Scientist: This site on a bacterial condensation domain-containing protein mixes exposed hydrophobic side chains with acidic and basic ones, across a helix, nearby strands and a loop. How can an antibody Fv satisfy both kinds of chemistry?

The target is: MAQAIVRGQGTALPAITVADRGEPLPLSFAQQRLWFLAQMEGGSEAYHIPVGLRLKGELDEEALRRALDRIVARHEALRTRFEVQEGQAVQLIVPADVGLTLEWVDLSTEEASEHQLGLQAEAEARAAFDLEQGPLIRGRLVKLGEQEHVLLITMHHIVSDGWSQ

The starting Fv is: VH: EVQLVESGGGLVQPGGSLRLSCAASGYTFSKFTIHWVRQAPGKGLEWVARVLADDGYPSYNQKFKGRFTLSVDNSKNTAYLQMNSLRAEDTAVYYCARGTLDWWGQGTLVTVSS VL: DIQMTQSPSSLSASVGDRVTITCRSSQSIDDIFLLNTLHWYQQKPGKAPKLLIYTTDKLQSGVPSRFSGSGSGTDFTLTISSLQPEDFATYFCSQGSYLTATFGQGTKVEIK

The two are predicted to dock like this:
């Protein structure tokens, strides 16, 4: 309780500011096309943007998770969802504190760990996005050993086509 | 011990079709990809395609423009390469290999000639 | 598409020689996709390729320690420290990710 005032939305982001950003926003033509394709059966991972980063040295997992959550907090496009209002698709900005979903996988005792990492990367890149529910970005942290990890991040192309910041 | 055995090669006329098989043993089949790599006589290696054994999800070298199709039968630990509309330049030894290409089969020869 | 270029295309050497083969990629392998890796293969006539070195410098199980790999970015090297009779073969580099693989054109190592 002693920290309540200091911790209220941090020093810069009160809850009122988040509510003010909840209004529906129109989609660009590029966003409308991607949203329409996602609604059709057979939507494709071709519209996913996967990235893999090797992390060498000892990893501070808590610091990594906090850094990823701050990135999502700072970038509205990464915390957007879509819905139909009055026959038109609109985008809605989700609150800044939702964080980034980061799955943990330990391959440090696996035979052929580099191949298993490849399978993890494929599964991560292919997994479907639900544009109506979100999120539009997700991650997977893969341990290969005490001094080696891989961070896999996938986001939907709609994040980059409509409004990149 | 890991084994990959290709079969189904042979002589076929241009425009014909052929299905190659890659039977795997000695490891957990569903945990690895299967690749097809070919080598024309006296030439280098060319990647053709790969398939995830777990769910049969494929990826192809665009050069083949949908002429080749991969599939998997997990009950038989076998991957298949269906080759259609074959051309003379498809004449090669076709190898299957697993994973990061760490184990290779012996190859099966496909000859496309009239 | 990443292209892999090997040099030389062929070489002649004697038993006991140190042999170096180079492989250059058209784009940086390490910097573009951290999951793309560089491998080296040996192929004898009528046989399938055999993996020697994976992930730039890691020795495959059962491969003699006279084989070594090095490099980064676009430039990679396979070294045989003291050539043996069984090492006369064609050598390929490859790069790959979880999606694709591409190969160098090969380097034929012949007995002098």
């Amino acid at each position: 309780m002693a920290q309540a005032i200091v911790r209220g939305q941090g020093t810069a982001l009160p809850a009122i500011t988040v509510a003010d950003r909840g209004e529906p926003l129109p989609l660009s033509f590029a966003q409308q096309r991607l949203w329409f394709l996602a609604q059709m059966e057979g939507g494709s991972e071709a519209y996913h943007i996967p990235v893999g980063l090797r992390l060498k040295g000892e990893l501070d997992e808590e610091a990594l998770r906090r850094a990823l959550d701050r990135i999502v907090a700072r970038h509205e496009a990464l915390r957007t969802r879509f819905e139909v209002q009055e026959g038109q698709a609109v985008q809605l900005i989700v609150p800044a504190d939702v964080g980034l979903t980061l799955e943990w996988v330990d391959l440090s005792t696996e035979e052929a760990s580099e191949h298993q990492l490849g399978l993890q990367a494929e599964a991560e890149a292919r997994a479907a996005f639900d544009l109506e529910q979100g999120p539009l970005i997700r991650g997977r942290l893969v341990k290969l050993g005490e001094q080696e990890h891989v961070l896999l991040i996938t986001m939907h192309h709609i994040v980059s086509d409509g409004w990149s910041q | 011990e890991v084994q990959l055995v290709e079969s189904g090669g042979g002589l076929v006329q241009p425009g014909g079709s052929l299905r190659l098989s890659c039977a795997a043993s000695g490891y957990t089949f569903s945990k690895f990809t299967i690749h097809w790599v070919r080598q024309a006589p006296g030439k280098g290696l060319e990647w053709v395609a790969r398939v995830l054994a777990d769910d049969g999800y494929p990826s192809y070298n665009q050069k083949f423009k949908g002429r080749f199709t991969l599939s998997v039968d997990n009950s038989k630990n076998t991957a298949y390469l269906q080759m259609n509309s074959l051309r003379a330049e498809d004449t090669a030894v076709y190898y299957c290999a697993r994973g990061t290409l760490d184990w290779w089969g012996q190859g099966t020869l496909v000859t496309v000639s009239s | 598409d990443i292209q892999m270029t090997q040099s030389p295309s062929s070489l002649s050497a004697s038993v006991g020689d140190r042999v170096t083969i180079t492989c250059r990629s058209s784009q940086s392998i390490d910097d573009i996709f951290l999951l793309n890796t560089l491998h080296w293969y040996q192929q004898k006539p009528g046989k399938a390729p055999k993996l020697l070195i994976y992930t730039t410098d890691k020795l495959q199980s059962g491969v003699p320690s006279r084989f070594s790999g090095s490099g980064s970015g676009t430039d990679f090297t396979l070294t045989i420290s003291s050539l043996q009779p069984e090492d006369f073969a064609t050598y390929f580099c490859s790069q790959g990710s979880y999606l694709t693989a591409t190969f160098g054109q090969g380097t034929k190592v012949e007995i002098k």

Colleague: The structures and binding effects, however plausible, are computed rather than measured. H: and L: mark the heavy and light chains, target residues have no prefix, and numbering is sequential along each chain. Each mutant is built on the best design so far, the reference.

Scientist: Can a mutant with H:F32→S, H:R50→G, H:L52→F and L:Y98→F out-bind the start?

Colleague: No, it is predicted to fall short. In the reference, H:F32 lies against A112 and H115, H:R50 forms a salt bridge with E122, and H:L52 and L:Y98 also touch E122. The mutant has no reliable pose, so the cause is unclear.

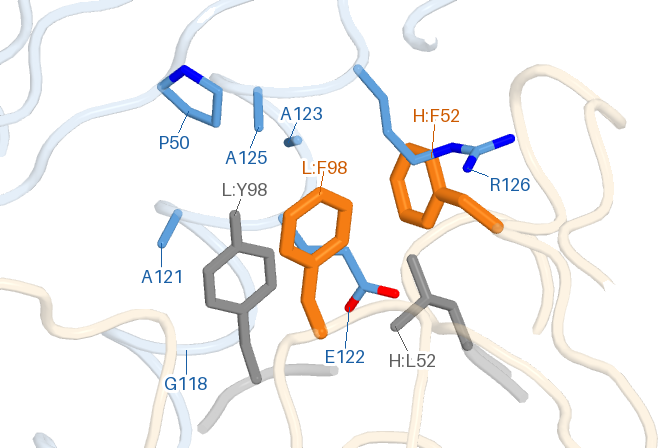
L:Y98→F and H:L52→F near G118, A121 and E122, with old side chains gray, new ones orange and target residues blue. Throughout, dashed lines are the polar contacts of just the one model drawn; the text counts only contacts that most of the models share.

Scientist: Should I prioritize H:F32→R, H:R50→K, H:D55→N and L:Y98→Q?

Colleague: No, predicted binding falls, and the pose is uncertain. Neutral asparagine cannot keep H:D55's salt bridge to R126, though any of these substitutions could contribute.

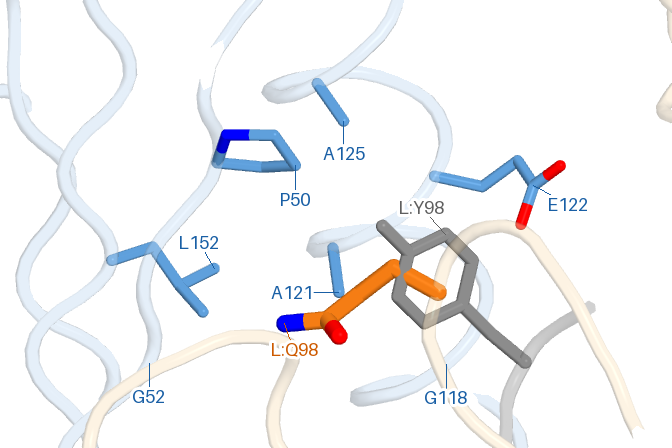
L:Y98→Q beside G118, A121 and E122.

Scientist: Hypothetically, would H:F32→Y with H:Y57→P make binding worse or better?

Colleague: Worse, by prediction. H:Y57 hydrogen-bonds to E45 and rests against E122 and R126. Proline lacks its aromatic ring and hydroxyl, but there is no dependable pose to show the consequences.

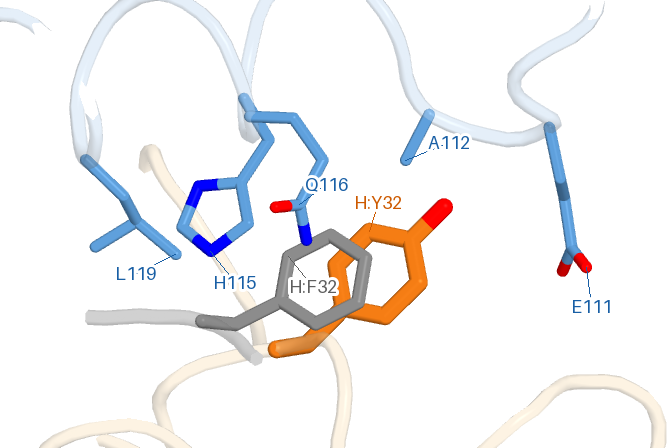
H:F32→Y near A112 and H115.

Scientist: Should H:L52→S go into affinity maturation?

Colleague: It's optional; predicted binding seems unaffected, so the reference stays. Leucine packs against E122, whereas serine only grazes it. Elsewhere, L:I32 gains a backbone hydrogen bond with G52, which may compensate.

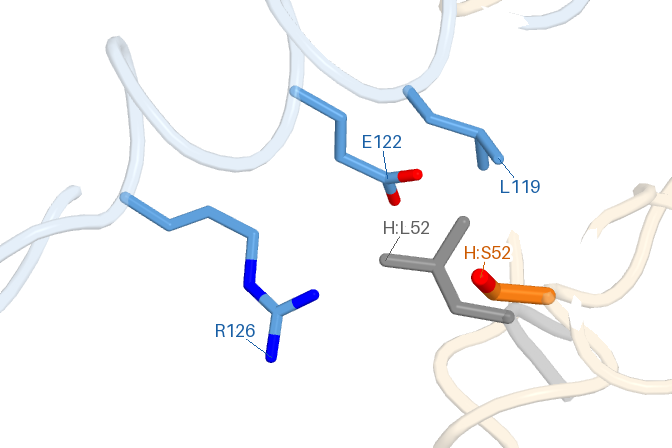
H:L52→S near L119, E122 and R126.

Scientist: Can H:Y57→R out-bind the reference?

Colleague: No, it falls short in the prediction, with no convincing pose. Losing tyrosine's fit against E45, E122 and R126 may be the cost, perhaps compounded by positive charge near R126.

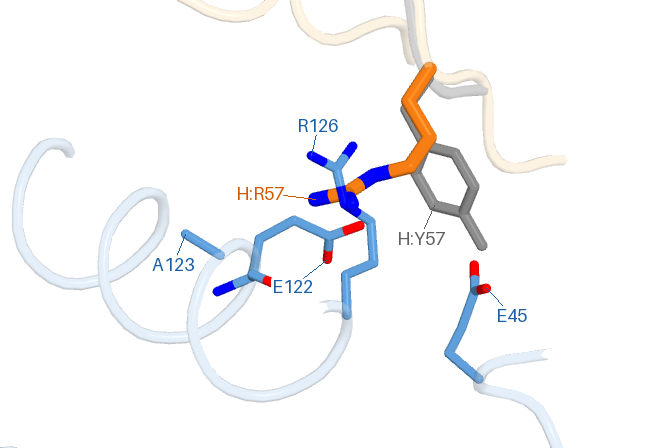
H:Y57→R laid onto the earlier design's pose, near E45, E122 and R126.

Scientist: Does L:L99→R deserve priority?

Colleague: Yes, predicted binding rises. Leucine hardly reaches E122, while arginine packs against it and forms salt bridges with both E45 and E122. A long, positive side chain apparently suits this acidic pair. This mutant becomes the reference.

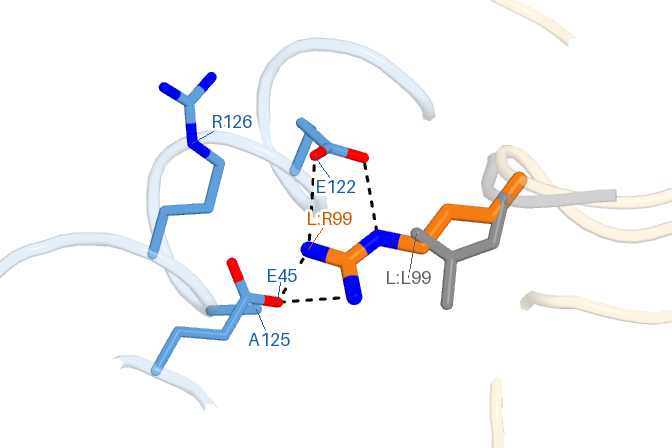
L:L99→R beside E45 and E122.

Scientist: Would H:D55→E, H:Y57→N, L:L34→I and L:R99→L together bind worse or better?

Colleague: Worse, as modelled. L:I34 reaches L117, V150 and L152, where leucine only brushes G52. But H:E55 and H:N57 make no steady contact, and the L:R99 salt bridges disappear. The added packing seems insufficient to replace the hold on E45, E122 and R126.

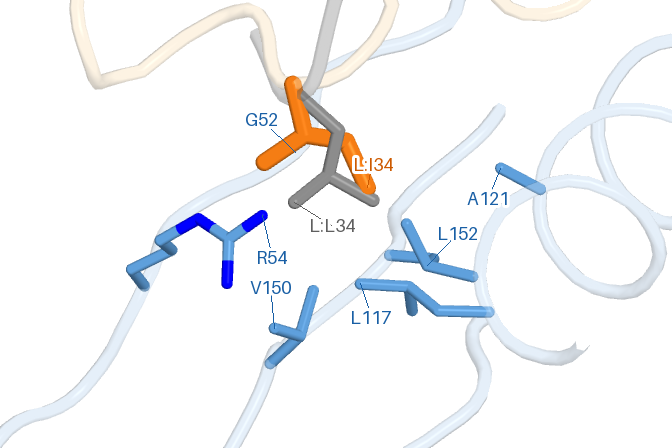
L:L34→I near L117, V150 and L152.

Scientist: Should H:F32→Y, H:Y57→L, L:L34→I and L:Y98→F enter the maturation round?

Colleague: No, they seem to undermine predicted binding. H:Y32 keeps H115, L:F98 keeps G118 and E122, and L:I34 makes only glancing contacts. H:L57 loses the hydrogen bond to E45, and the H:D55 bridge to R126 goes too, suggesting that hydrophobic bulk cannot stand in for H:Y57.

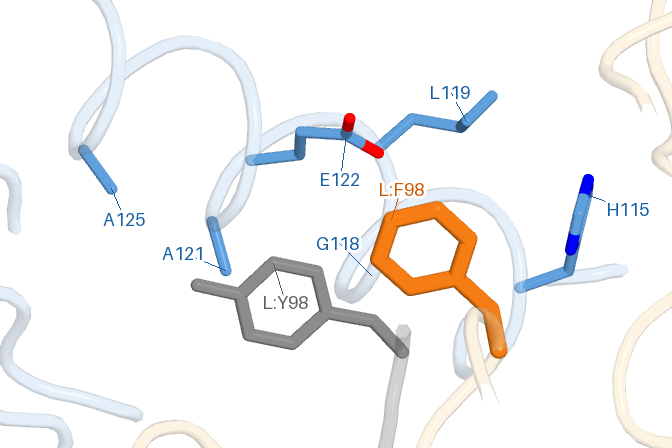
L:Y98→F near G118, L119 and E122.

Scientist: Can H:F32→Y with H:Y57→P out-bind the reference now that it carries L:R99?

Colleague: No, the pair is predicted to fall short. H:Y32 keeps H115 and adds A112, but H:P57 has no lasting contact. H:D55 also loses its bridge to R126, so proline may disturb the surrounding loop.

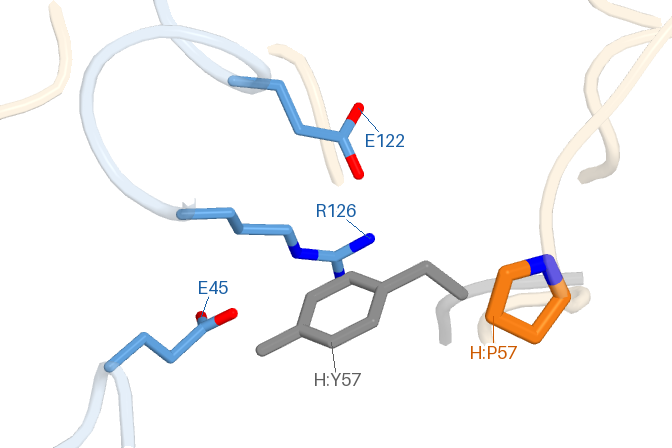
H:Y57→P near E45, E122 and R126.

Scientist: Should I prioritize H:F32→Y, H:L52→V, H:D102→E and L:F33→A?

Colleague: Yes, computed binding rises, and all four enter the reference. H:Y32 and H:V52 keep their respective contacts with H115 and E122, and neither acid at H:102 steadily touches the target. L:F33 packs against P50 and V51, whereas L:A33 bonds backbone to backbone with G52, taking over from L:I32. A smaller side chain may help the loop settle against that strand, but its effect isn't isolated.

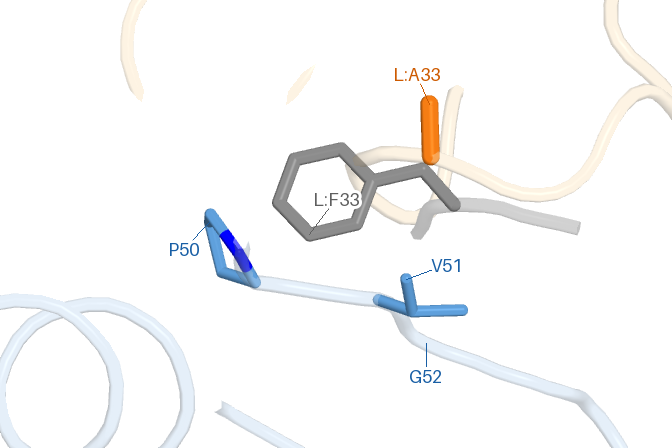
L:F33→A beside P50, V51 and G52.

Scientist: Would L:A33→I with L:Y98→R make it a worse binder or a better one?

Colleague: Worse, the prediction says. L:I33 loses the backbone bond to G52. L:R98 hydrogen-bonds to the A121 backbone and reaches P50, but gives up tyrosine's packing against G118. Either loss could matter.

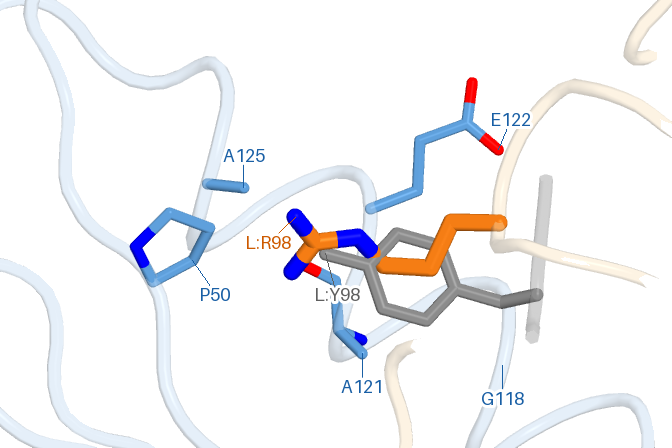
L:Y98→R near P50, A121 and E122.

Scientist: Does H:Y57→P alone belong in affinity maturation?

Colleague: No, it seems to undermine predicted binding severely. Proline loses the E45 hydrogen bond and E122 packing, and only skims R126. L:R99 also loses its bridge to E122, so the tyrosine probably supports neighbouring contacts as well as its own.

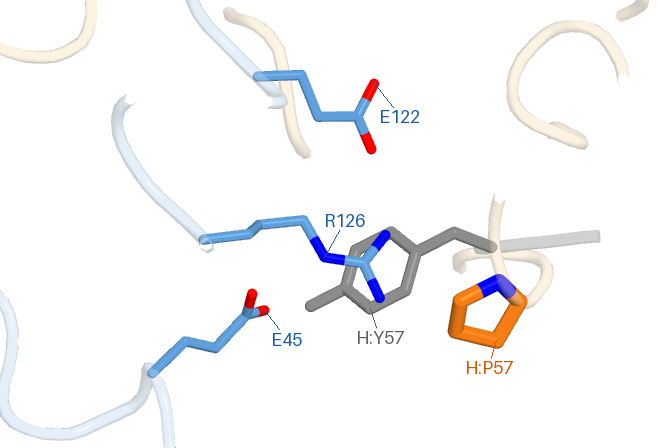
H:Y57→P beside E45, E122 and R126.

Scientist: Can H:T33→N, H:G99→A, H:T100→Q and L:Y98→I together out-bind the reference?

Colleague: No, they are predicted to fall far short. H:N33 retains the H115 contacts and H:A99 adds packing there, but H:Q100 loosens from it. L:I98 keeps only E122, leaving G118 and A121, and the L:A33 bond to G52 goes. Isoleucine may cover the helix less well than a flat ring.

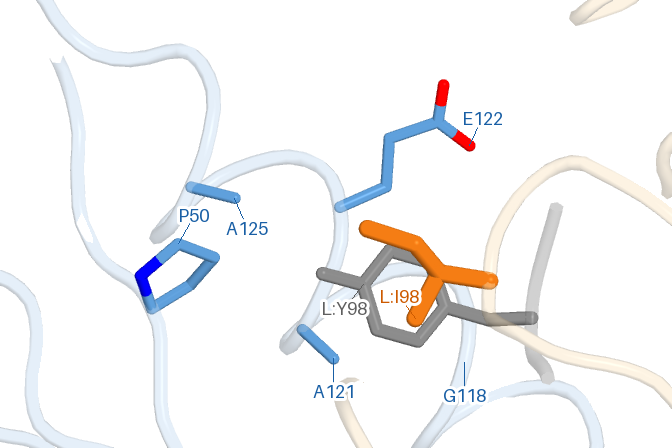
L:Y98→I near G118, A121 and E122.

Scientist: Is L:T55→K with L:Y98→H one to prioritize?

Colleague: No, expected binding falls sharply. Threonine scarcely meets E114; lysine bridges to E114 and E148 but sits near the positive R54. L:H98 hydrogen-bonds to E122 and the G118 backbone, while L:R99 loses its E122 bridge. Repulsion and competition for E122 may outweigh the new bonds.

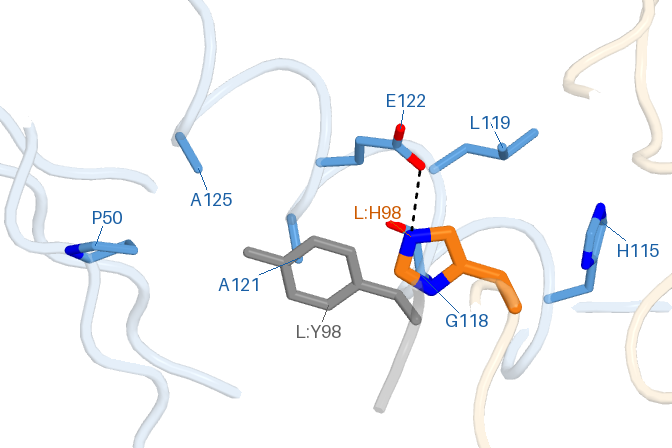
L:Y98→H near G118, L119 and E122.

Scientist: Hypothetically, would H:Y32→D, L:L35→R, L:T55→N and L:Y98→I be worse or better?

Colleague: Far worse for predicted binding, with no trustworthy pose. In the reference, L:L35 nestles against G52, L117 and V150, and H:Y32 against H115. Charges may be costly in those packed positions, though the substitutions can't be separated.

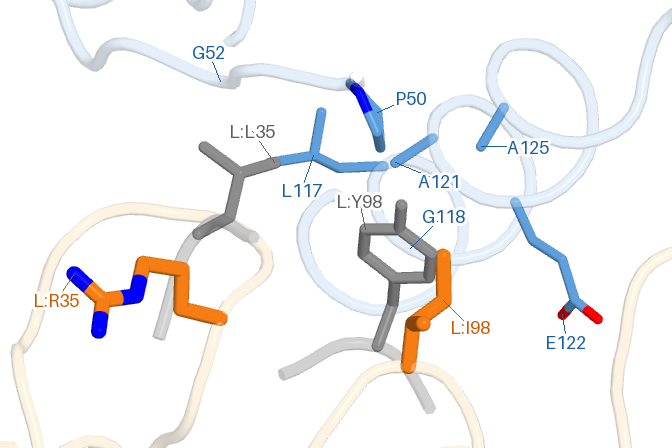
L:Y98→I and L:L35→R near G52, L117, G118 and E122.

Scientist: Should H:V52→I with L:T55→V go into the maturation round?

Colleague: Yes, the pair seems to boost predicted binding and is carried forward. Isoleucine keeps valine's E122 contact and extends to L119. L:V55, with a methyl replacing threonine's hydroxyl, turns a faint touch on E114 into packing, and L:Y54 joins it. Closer nonpolar contact plausibly helps at either site or both.

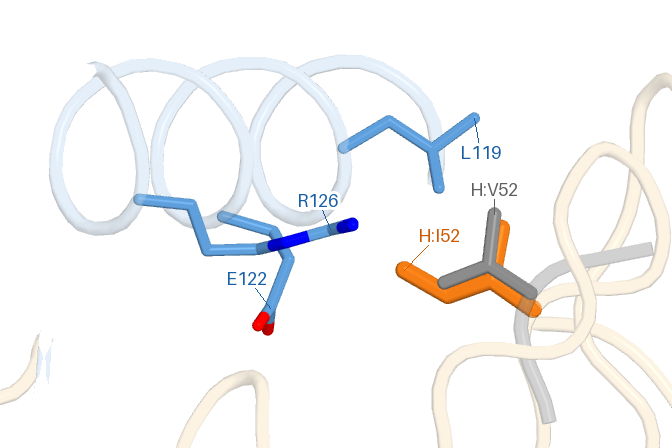
H:V52→I beside L119 and E122.

Scientist: Which design is best overall?

Colleague: The one carrying H:F32→Y, H:L52→I, H:D102→E, L:F33→A, L:T55→V and L:L99→R. It is predicted to bind far better than the start, with moderate confidence in its interface.

Its sequence is: VH: EVQLVESGGGLVQPGGSLRLSCAASGYTFSKYTIHWVRQAPGKGLEWVARVIADDGYPSYNQKFKGRFTLSVDNSKNTAYLQMNSLRAEDTAVYYCARGTLEWWGQGTLVTVSS VL: DIQMTQSPSSLSASVGDRVTITCRSSQSIDDIALLNTLHWYQQKPGKAPKLLIYVTDKLQSGVPSRFSGSGSGTDFTLTISSLQPEDFATYFCSQGSYRTATFGQGTKVEIK

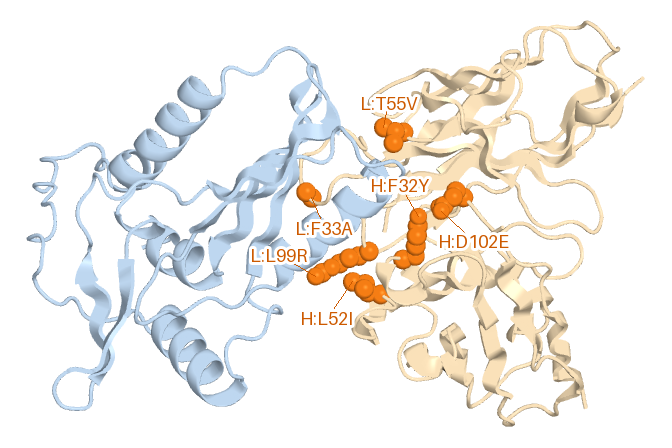
The whole final complex, with the target pale blue, the binder pale orange and side chains that differ from the start as orange spheres.

Scientist: So what does this target want from a binder?

Colleague: The predictions favor matched charges around E45, E122 and R126: arginine at L:99 and H:50, aspartate at H:55, and tyrosine at H:57 to pack and hydrogen-bond among them. Single substitutions support L:R99 and H:Y57 most directly.

More tentatively, they favor tyrosine at L:98 over G118 and A121, an aromatic ring at H:32 against H115, and leucine at L:35 on the hydrophobic patch. A small L:33 goes with backbone pairing to G52, and isoleucine at H:52 and valine at L:55 with packing along the helix. They argue against replacing H:Y57, putting charge into the hydrophobic patch, or adding polar contacts at the expense of the salt bridges to E122.